The starting design was a nanobody (VHH) of 123 residues, modelled against the toxin CcdB from Rhodobacterales with its CDR2, its CDR3 and one face of its framework resting on the target. All structures and effects described here were computed, and none was confirmed by experiment.

Target sequence: MARFSLHDLPGGGRVVNLQSDFLDWADTRVVAPLVPVEQGPPPAKHLNPMITLDDGQFVLIVQSMAAVRASALGPAVGDLSDHHDAITRAVDMVFQGF

Starting design: EVQLVESGGGLVQPGGSLRLSCAASGFTLSEYVNNWVRQAPGKGLEWIGTIYTKGAVAYNPSLKSLVTISRDNSKNTLYLQMNSLRAEDTATYYCAAHKLLSFPIADPDAGYWGQGTTVTVSS

Predicted starting complex, target first:
């Protein structure tokens, strides 16, 4: 699985892989939830990128990231590498505040 | 006591349809994200779809044309309508509920699961 892969978790939930390909040897991945824009908290500028998928508009809640086993992600169902700058900025907001 | 109870499983012929129910007690389903998940014999869990607290629905793209999820808040009950069933849809079907931003696979205490109902698709 590649950085910014989109997964529909087998037990429910839609997530984006935030973890660098440098760490492909690890058996865990750091992911963040992707929720429909009207279902989640108000999106914060630069922290919560909006992502349009075939089934609607979603917001990436980067501050709610967690580590999960790579085997629990299942196959990728999409690729969000075209949102690289927005997602990277959001990750920087979590750890750096800018 | 908190419970999720699936029902409506059974034997169905290929091409048939079936509606599963998931009744919740002890908590309000619409305050949680609700999921349908299945497990075929000898296989891992497969996500079917999610209905969110405000009613938006997301589906596994491979199943989207075959399934419809709905929730009746007055009956505190989640439904799964399945059409054009195939032998490969034979599985135990579970409903689950969790808070919007929790990850049940990362925190198994983050939600509730039913015991499952078995669907067998066979001629």
């Amino acid at each position: 699985m590649a950085r910014f892969s989109l997964h529909d978790l087998p037990g429910g939930g839609r997530v984006v892989n935030l973890q660098s390909d440098f760490l492909d040897w690890a058996d865990t991945r750091v992911v963040a939830p992707l929720v429909p824009v009207e279902q989640g908290p108000p999106p914060a500028k630069h922290l919560n990128p909006m992502i349009t998928l075939d089934d609607g508009q979603f917001v990436l809640i980067v501050q709610s990231m967690a580590a999960v086993r790579a085997s629990a992600l299942g196959p990728a169902v999409g690729d969000l590498s075209d949102h690289h700058d927005a997602i990277t900025r959001a990750v920087d907001m979590v750890f750096q505040g800018f | 006591e908190v419970q999720l109870v699936e029902s409506g499983g059974g034997l169905v012929q290929p091409g048939g349809s079936l509606r599963l129910s998931c009744a919740a007690s002890g908590f309000t389903l619409s305050e949680y994200v609700n999921n349908w998940v299945r497990q075929a014999p000898g296989k891992g869990l497969e996500w079917i779809g999610t209905i969110y607290t405000k009613g938006a629905v997301a589906y596994n793209p491979s199943l989207k044309s075959l399934v419809t999820i709905s929730r009746d808040n007055s009956k505190n009950t989640l439904y799964l309508q399945m059409n054009s069933l195939r032998a490969e849809d034979t599985a135990t079907y579970y409903c689950a509920a969790h808070k919007l931003l929790s990850f049940p696979i990362a925190d198994p205490d983050a939600g509730y699961w039913g015991q499952g109902t078995t669907v067998t698709v066979s001629s």

Residues are numbered sequentially along each chain, not by an antibody scheme. The binder's framework met the target around the loop at Pro10 and Gly11. Val37 and Trp113 lay against target Gly11 and Leu45 against target Pro10, while Trp47 covered target Asp8, Pro10 and Gly12 and formed a backbone-to-backbone hydrogen bond with Pro10. Asn35 of CDR1 also touched target Gly12.

In CDR2, Tyr52 and Ala56 packed against target Pro36 and Gln39. Binder Thr53 and Lys54 made backbone hydrogen bonds to that glutamine, and Lys54 also bonded to the backbone of target Glu38. CDR3 supplied nonpolar contacts: Leu100 with target Val35, Leu101 with target Ile61, Phe103 with target Val15, Val31, Ala32, Pro33 and Ala66, and Ile105 with target Leu9, Val68 and Ala72. Each variant below carried a change to the binder and was compared with the template, meaning the best design up to that point.

Phe103Ile, in CDR3, was predicted to be advantageous. Isoleucine kept the contacts with target Val15, Val31, Ala32 and Pro33 and gave up the one with Ala66. Backbone hydrogen bonds also appeared from binder Gly55 to target Gln39 and from binder Leu101 to target Ser64. A compact, branched side chain may fit these nonpolar strands more easily than a rigid ring, allowing the neighbouring loops to settle. This variant became the template.

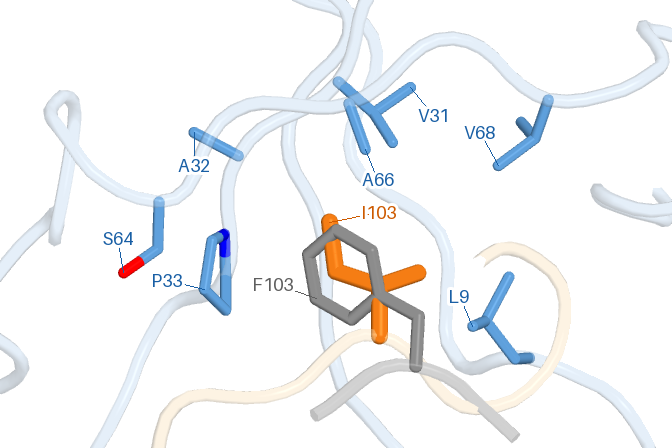
Phe103Ile, with the old side chain in gray, the new one in orange and target residues, including Val31, Ala32, Pro33 and Ala66, in blue. These views use one predicted model apiece and draw its polar contacts as dashes; the description keeps to bonds found in a majority of the models.

Ile105Val, further along CDR3, left predicted affinity about the same. Valine, shorter by one carbon, still touched target Val68 but no longer reached Leu9 or Ala72, which suggests that those contacts had brought little net benefit. The template kept Ile105.

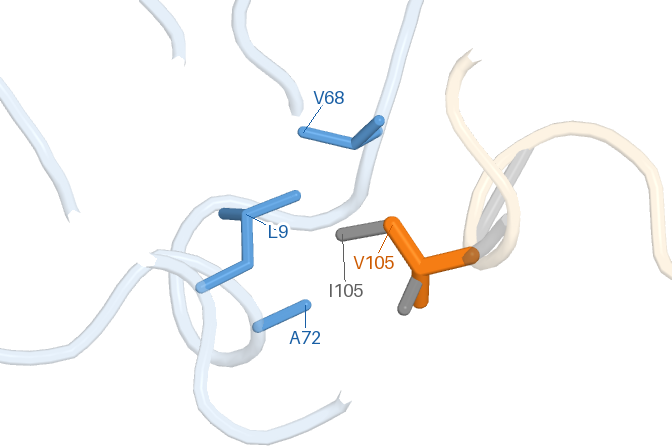
Ile105Val beside target Leu9, Val68 and Ala72.

In CDR2, Tyr52Ser was predicted to be severely damaging. The tyrosine had rested on target Pro36 and Gln39, whereas the serine variant could not be placed reliably on the target, so its contacts could not be read. Aromatic rings stack well on proline, and losing that surface probably removed an important support for the loop.

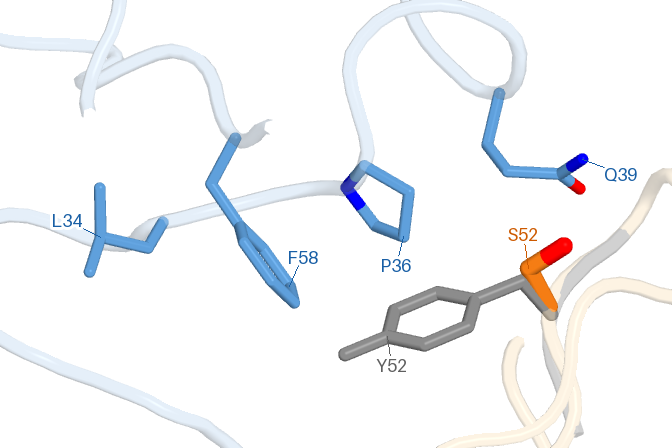
Tyr52Ser laid onto the template's pose, with target Leu34, Pro36, Gln39 and Phe58.

Predicted affinity was much lower with Ile103Pro. Isoleucine had covered target Val15, Val31, Ala32 and Pro33, and with proline no trustworthy arrangement of the complex emerged. Although proline is also nonpolar, it restricts the backbone and lacks an amide hydrogen, so it may have distorted this part of CDR3.

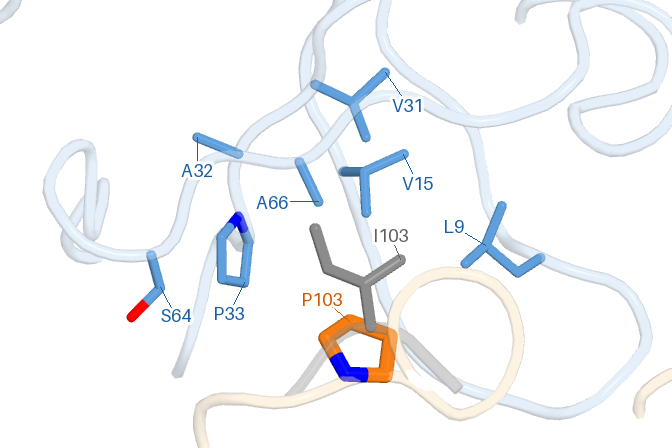
Ile103Pro near target Val15, Val31, Ala32 and Pro33.

Tyr52Phe, which removed only the hydroxyl group, lowered predicted affinity. Phenylalanine lay against target Pro36 and Gln39 just as tyrosine had, so the contacts did not account for the loss. The hydroxyl seemed to contribute something, although no hydrogen bond was identified for it. Tyr52 stayed.

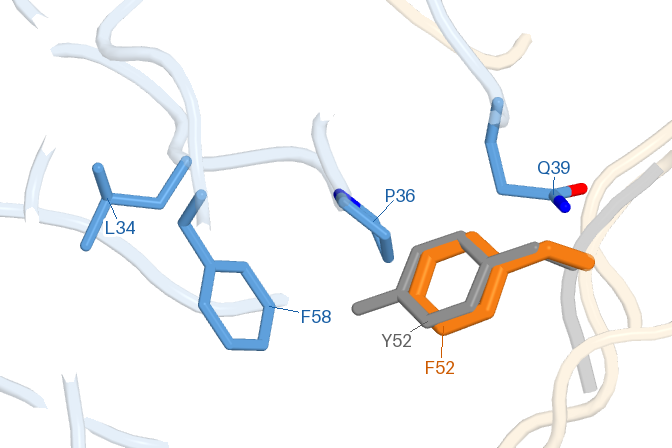
Tyr52Phe with target Leu34, Pro36, Gln39 and Phe58.

Ile105Ala was predicted to be strongly advantageous. Alanine retained the contact with target Val68 and dropped those with Leu9 and Ala72. Elsewhere, binder Asn35 left target Gly12, and the backbone bond from binder Leu101 to target Serine 64 disappeared. A gain accompanied by lost contacts may mean that isoleucine had crowded this site. Valine had touched the same target residue as alanine without any gain, so small size, or the absence of branching, is a likelier explanation than the contact itself. The template now carried Phe103Ile and Ile105Ala.

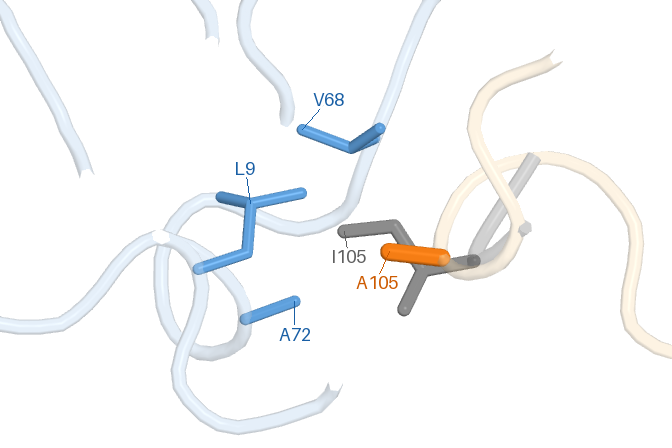
Ile105Ala next to target Leu9, Val68 and Ala72.

With Ile103Leu, predicted affinity was lower. Leucine stayed in touch with target Val15 and Pro33 but lost Val31 and Ala32. The two side chains have the same volume and differ in where they branch, so the branch close to the backbone in isoleucine probably matched this surface better.

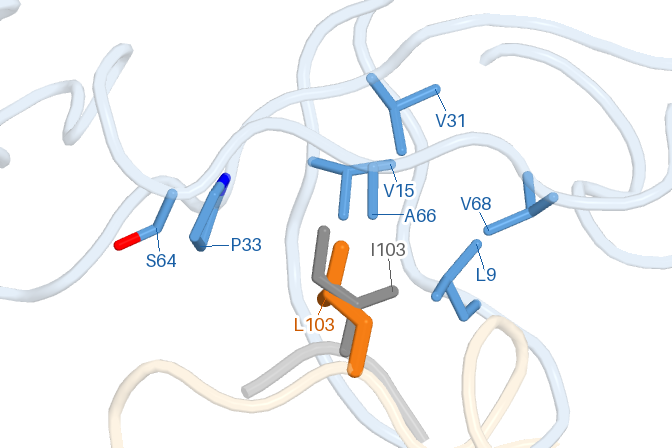
Ile103Leu among target residues including Val15, Val31 and Pro33.

Leu100Ile, also in CDR3, was predicted to be tolerated, with no clear gain or loss. Isoleucine kept the contact with target Val35 and added one with Gln39, while binder Thr53 gained a hydrogen bond to the backbone of that glutamine. The additions brought no evident benefit, and the change was not carried forward.

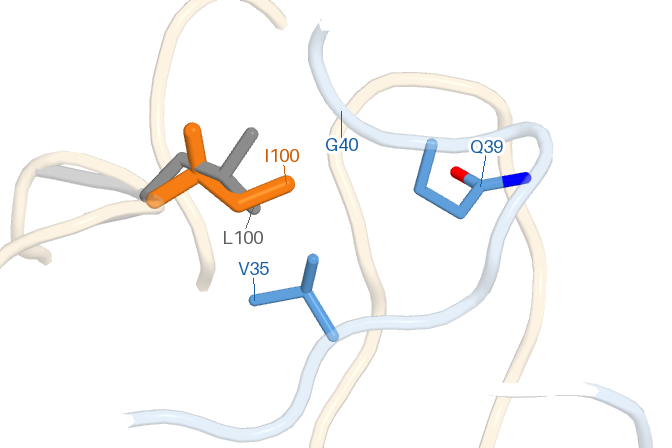
Leu100Ile with target Val35, Gln39 and Gly40.

Ala105Leu gave a much lower predicted affinity. Where alanine had met only target Val68, leucine also reached Leu9 and Ala72, as the original isoleucine had. Hydrogen bonds were gained too, from binder Thr53 to the backbone of target Gln39 and from the backbone of binder Leu101 to target Ser64. The interface looked fuller yet fared worse, consistent with bulk at position 105 costing more than its contacts returned.

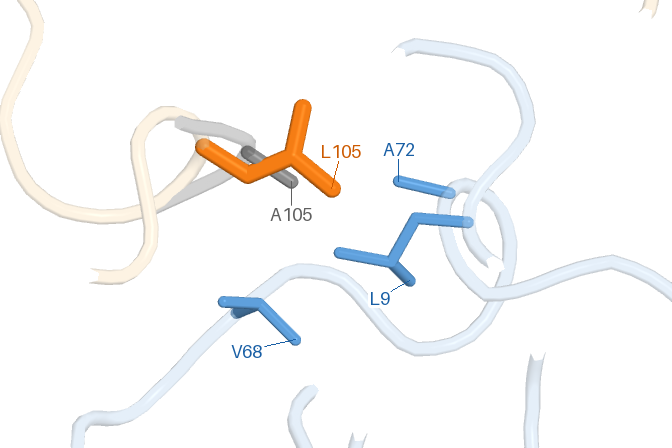
Ala105Leu facing target Leu9, Val68 and Ala72.

The CDR3 change Leu101Trp made little difference to predicted affinity. Leucine had touched target Ile61, and the larger indole ring spread over Val35 and Pro41 as well. Binder Thr53 gained a bond to the backbone of target Gln39 and binder Leu100 came against the same residue, but binder Lys54 lost its bond to the backbone of target Glu38. There was evidently room for a large side chain here, with gains and losses perhaps cancelling. The template kept Leu101.

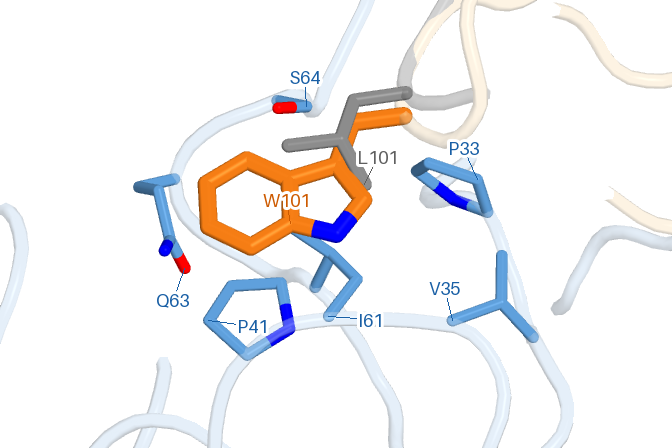
Leu101Trp with nearby target residues, among them Val35, Pro41 and Ile61.

Ala105Asn was predicted to be damaging. Alanine's packing against target Val68 gave way to glancing contact with Val68 and Ala72, although the backbone bond from binder Leu101 to target Ser64 returned. Asparagine is both larger and more polar than alanine, and its amide probably found little to pair with among these nonpolar side chains.

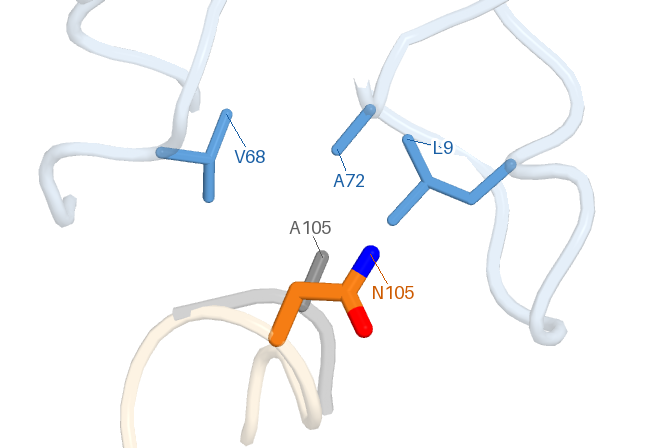
Ala105Asn beside target Leu9, Val68 and Ala72.

Predicted affinity was higher with Ala58Arg, in CDR2. Alanine had only grazed target Arg14 and Asp55. Arginine reached far enough to form salt bridges with target Asp8 and Asp55, and it packed against Arg14 and Phe58. This brought its positive charge close to that of target Arg14, but the acidic partners and the added packing apparently outweighed the repulsion. Ala58Arg joined Phe103Ile and Ile105Ala in the template.

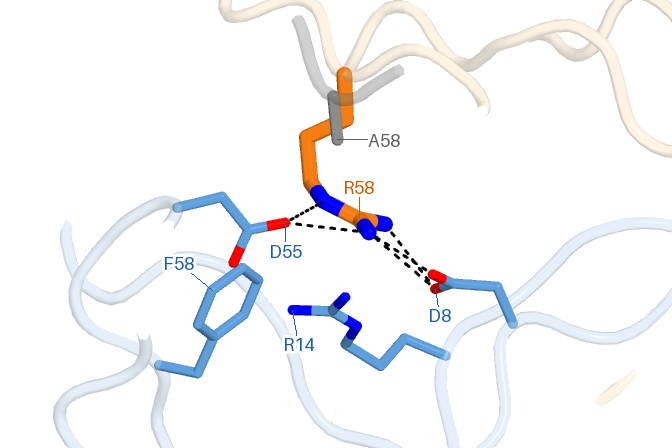
Ala58Arg among target Asp8, Arg14, Asp55 and Phe58.

Tyr52Asn sharply lowered predicted affinity. With the ring that had covered target Pro36 and Gln39 gone, the binder had no dependable modelled position. Asparagine can form hydrogen bonds, as serine can, but polarity alone seemed no substitute for the broad, flat face of tyrosine.

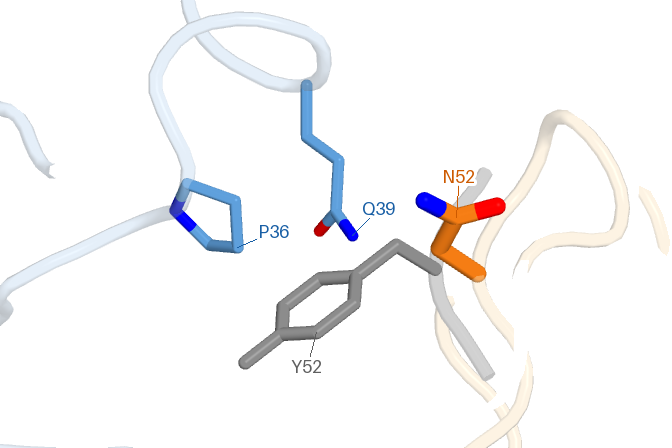
Tyr52Asn with target Pro36 and Gln39.

Leu101Ser was predicted to be tolerated, coming out about level with the template. In this template leucine touched target Pro41 as well as Ile61, and serine kept only Ile61. Binder Thr53 gained a bond to the backbone of target Gln39, and the backbone of binder Gly55 bonded to the same residue. Since both tryptophan and serine were accepted, the side chain at position 101 appeared to matter little. Leucine was retained.

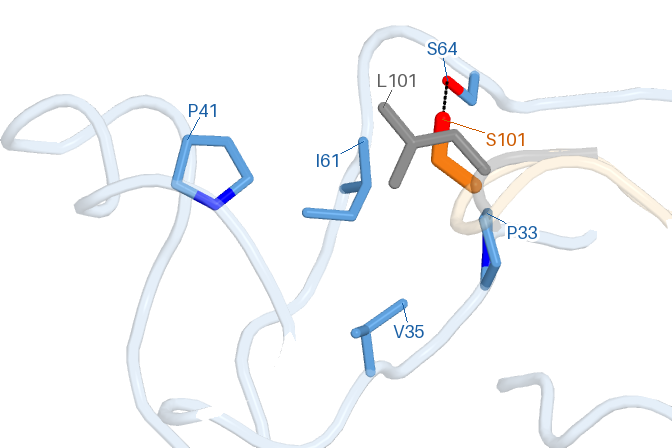
Leu101Ser near target Val35, Pro41, Ile61 and Ser64.

Ala105Phe was predicted to be highly damaging. The ring lost alanine's contact with target Val68 and lay instead against Gly11, in the target loop held by the binder's framework. It was probably too large for the site and had been pushed elsewhere. The backbone bond from binder Leu101 to target Ser64 reappeared without rescuing the variant.

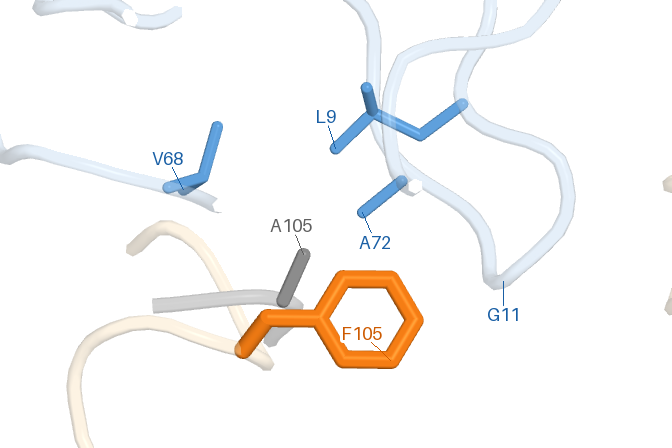
Ala105Phe with target Leu9, Gly11, Val68 and Ala72.

For Lys54His, in CDR2, predicted affinity was lower. Lysine had bonded to the backbone of target Glu38 and, through its own backbone, to Gln39. Histidine instead packed against target Pro36, Glu38 and Gln39 and made a different hydrogen bond to Gln39. Binder Thr53 also gained a bond to that glutamine, while binder Ala56 lost contact with it. The long, flexible lysine may suit this helical stretch better, and its positive charge may be favorable near the acidic Glu38.

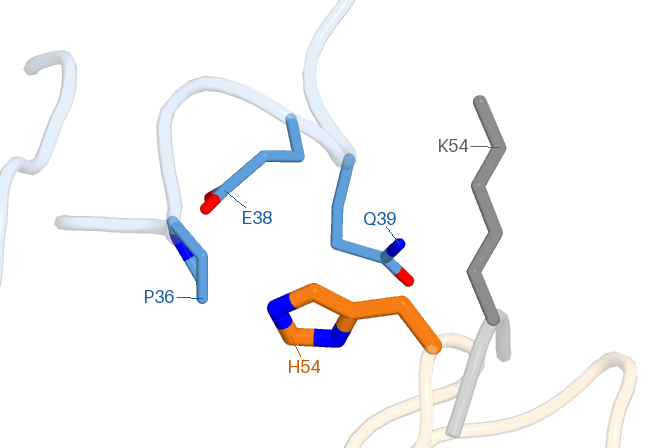
Lys54His beside target Pro36, Glu38 and Gln39.

Ala105Leu, made again on the template that now held Arg58, was predicted to be damaging. This time leucine only brushed target Leu9, Val68 and Ala72, in place of alanine's firmer contact with Val68, and the backbone bond from binder Leu101 to target Ser64 came back. The penalty was less severe than before but pointed to the same preference for a small residue.

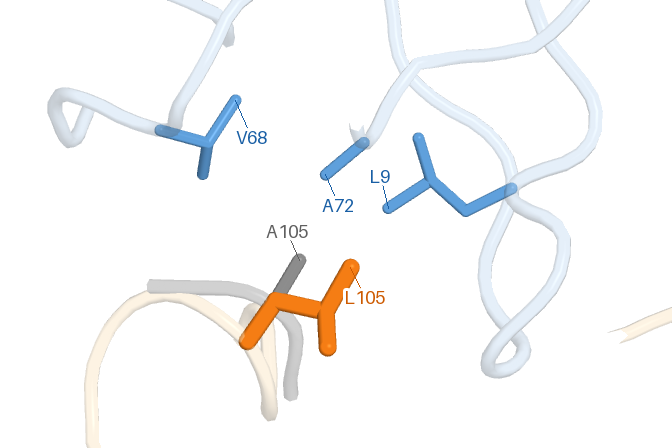
Ala105Leu shown with target Leu9, Val68 and Ala72.

Repeating Leu100Ile on this template left predicted affinity essentially unchanged. Isoleucine again added target Gln39 to the contact with Val35, and binder Thr53 again bonded to the glutamine's backbone. Either aliphatic side chain seemed adequate here, and Leu100 stayed.

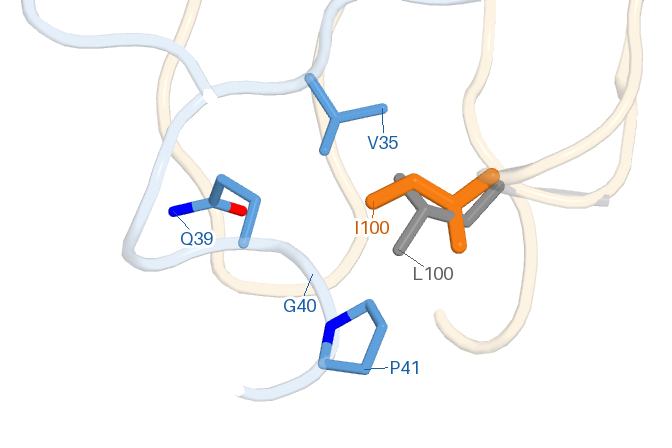
Leu100Ile near target Val35, Gln39, Gly40 and Pro41.

Tyr52Ala resulted in a far lower predicted affinity. A methyl group replaced the ring that had lain on target Pro36 and Gln39, and the complex could no longer be modelled with confidence. Alanine, serine and asparagine all behaved this way, whereas phenylalanine cost less and kept the contacts, which suggests that the ring was the main requirement and the hydroxyl an additional help.

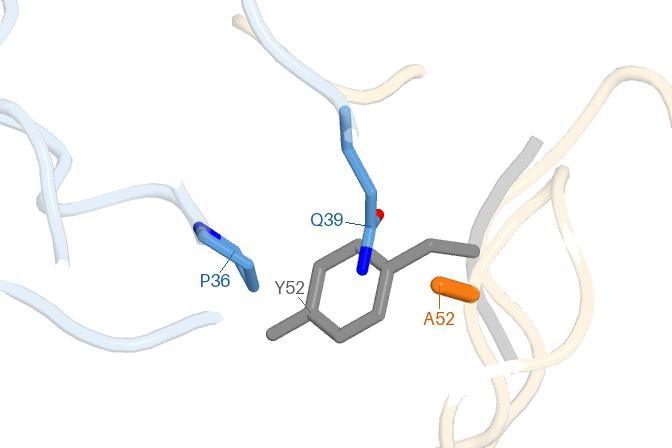
Tyr52Ala next to target Pro36 and Gln39.

The best design overall carried Ala58Arg, Phe103Ile and Ile105Ala. Its predicted affinity was much higher than that of the starting design, and its interface was modelled with confidence.

Final design: EVQLVESGGGLVQPGGSLRLSCAASGFTLSEYVNNWVRQAPGKGLEWIGTIYTKGAVRYNPSLKSLVTISRDNSKNTLYLQMNSLRAEDTATYYCAAHKLLSIPAADPDAGYWGQGTTVTVSS

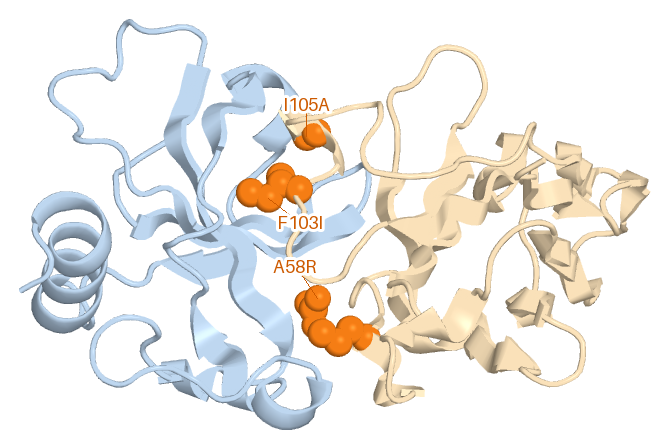
The whole final complex, with the target in pale blue, the binder in pale orange and the side chains that differ from the start as orange spheres.

Taken together, the predictions favored a binder anchored through CDR2 and closely fitted through CDR3. In CDR2 they favored tyrosine at position 52 against target Pro36 and Gln39, lysine over histidine at 54 beside target Glu38, and arginine at 58 to reach target Asp8 and Asp55. In CDR3 they favored isoleucine at 103, on the nonpolar patch of target Val15, Val31, Ala32 and Pro33, and a side chain as small as alanine at 105, against target Val68. Binder positions 100 and 101 were more permissive, with leucine or isoleucine accepted at the former and leucine, tryptophan or serine at the latter. Framework residues Val37, Leu45, Trp47 and Trp113 still held the target loop at Pro10 and Gly11 in the final design, but they were never varied, so their preferences remained untested.

The predictions disfavored removing the ring at binder position 52 or, less strongly, its hydroxyl. They also disfavored proline, leucine or phenylalanine at 103 and every larger residue tried in place of alanine at 105. Extra contacts and hydrogen bonds were a poor guide on their own, and predicted affinity appeared to depend more on matching the size, shape and charge of each side chain to its site on the target.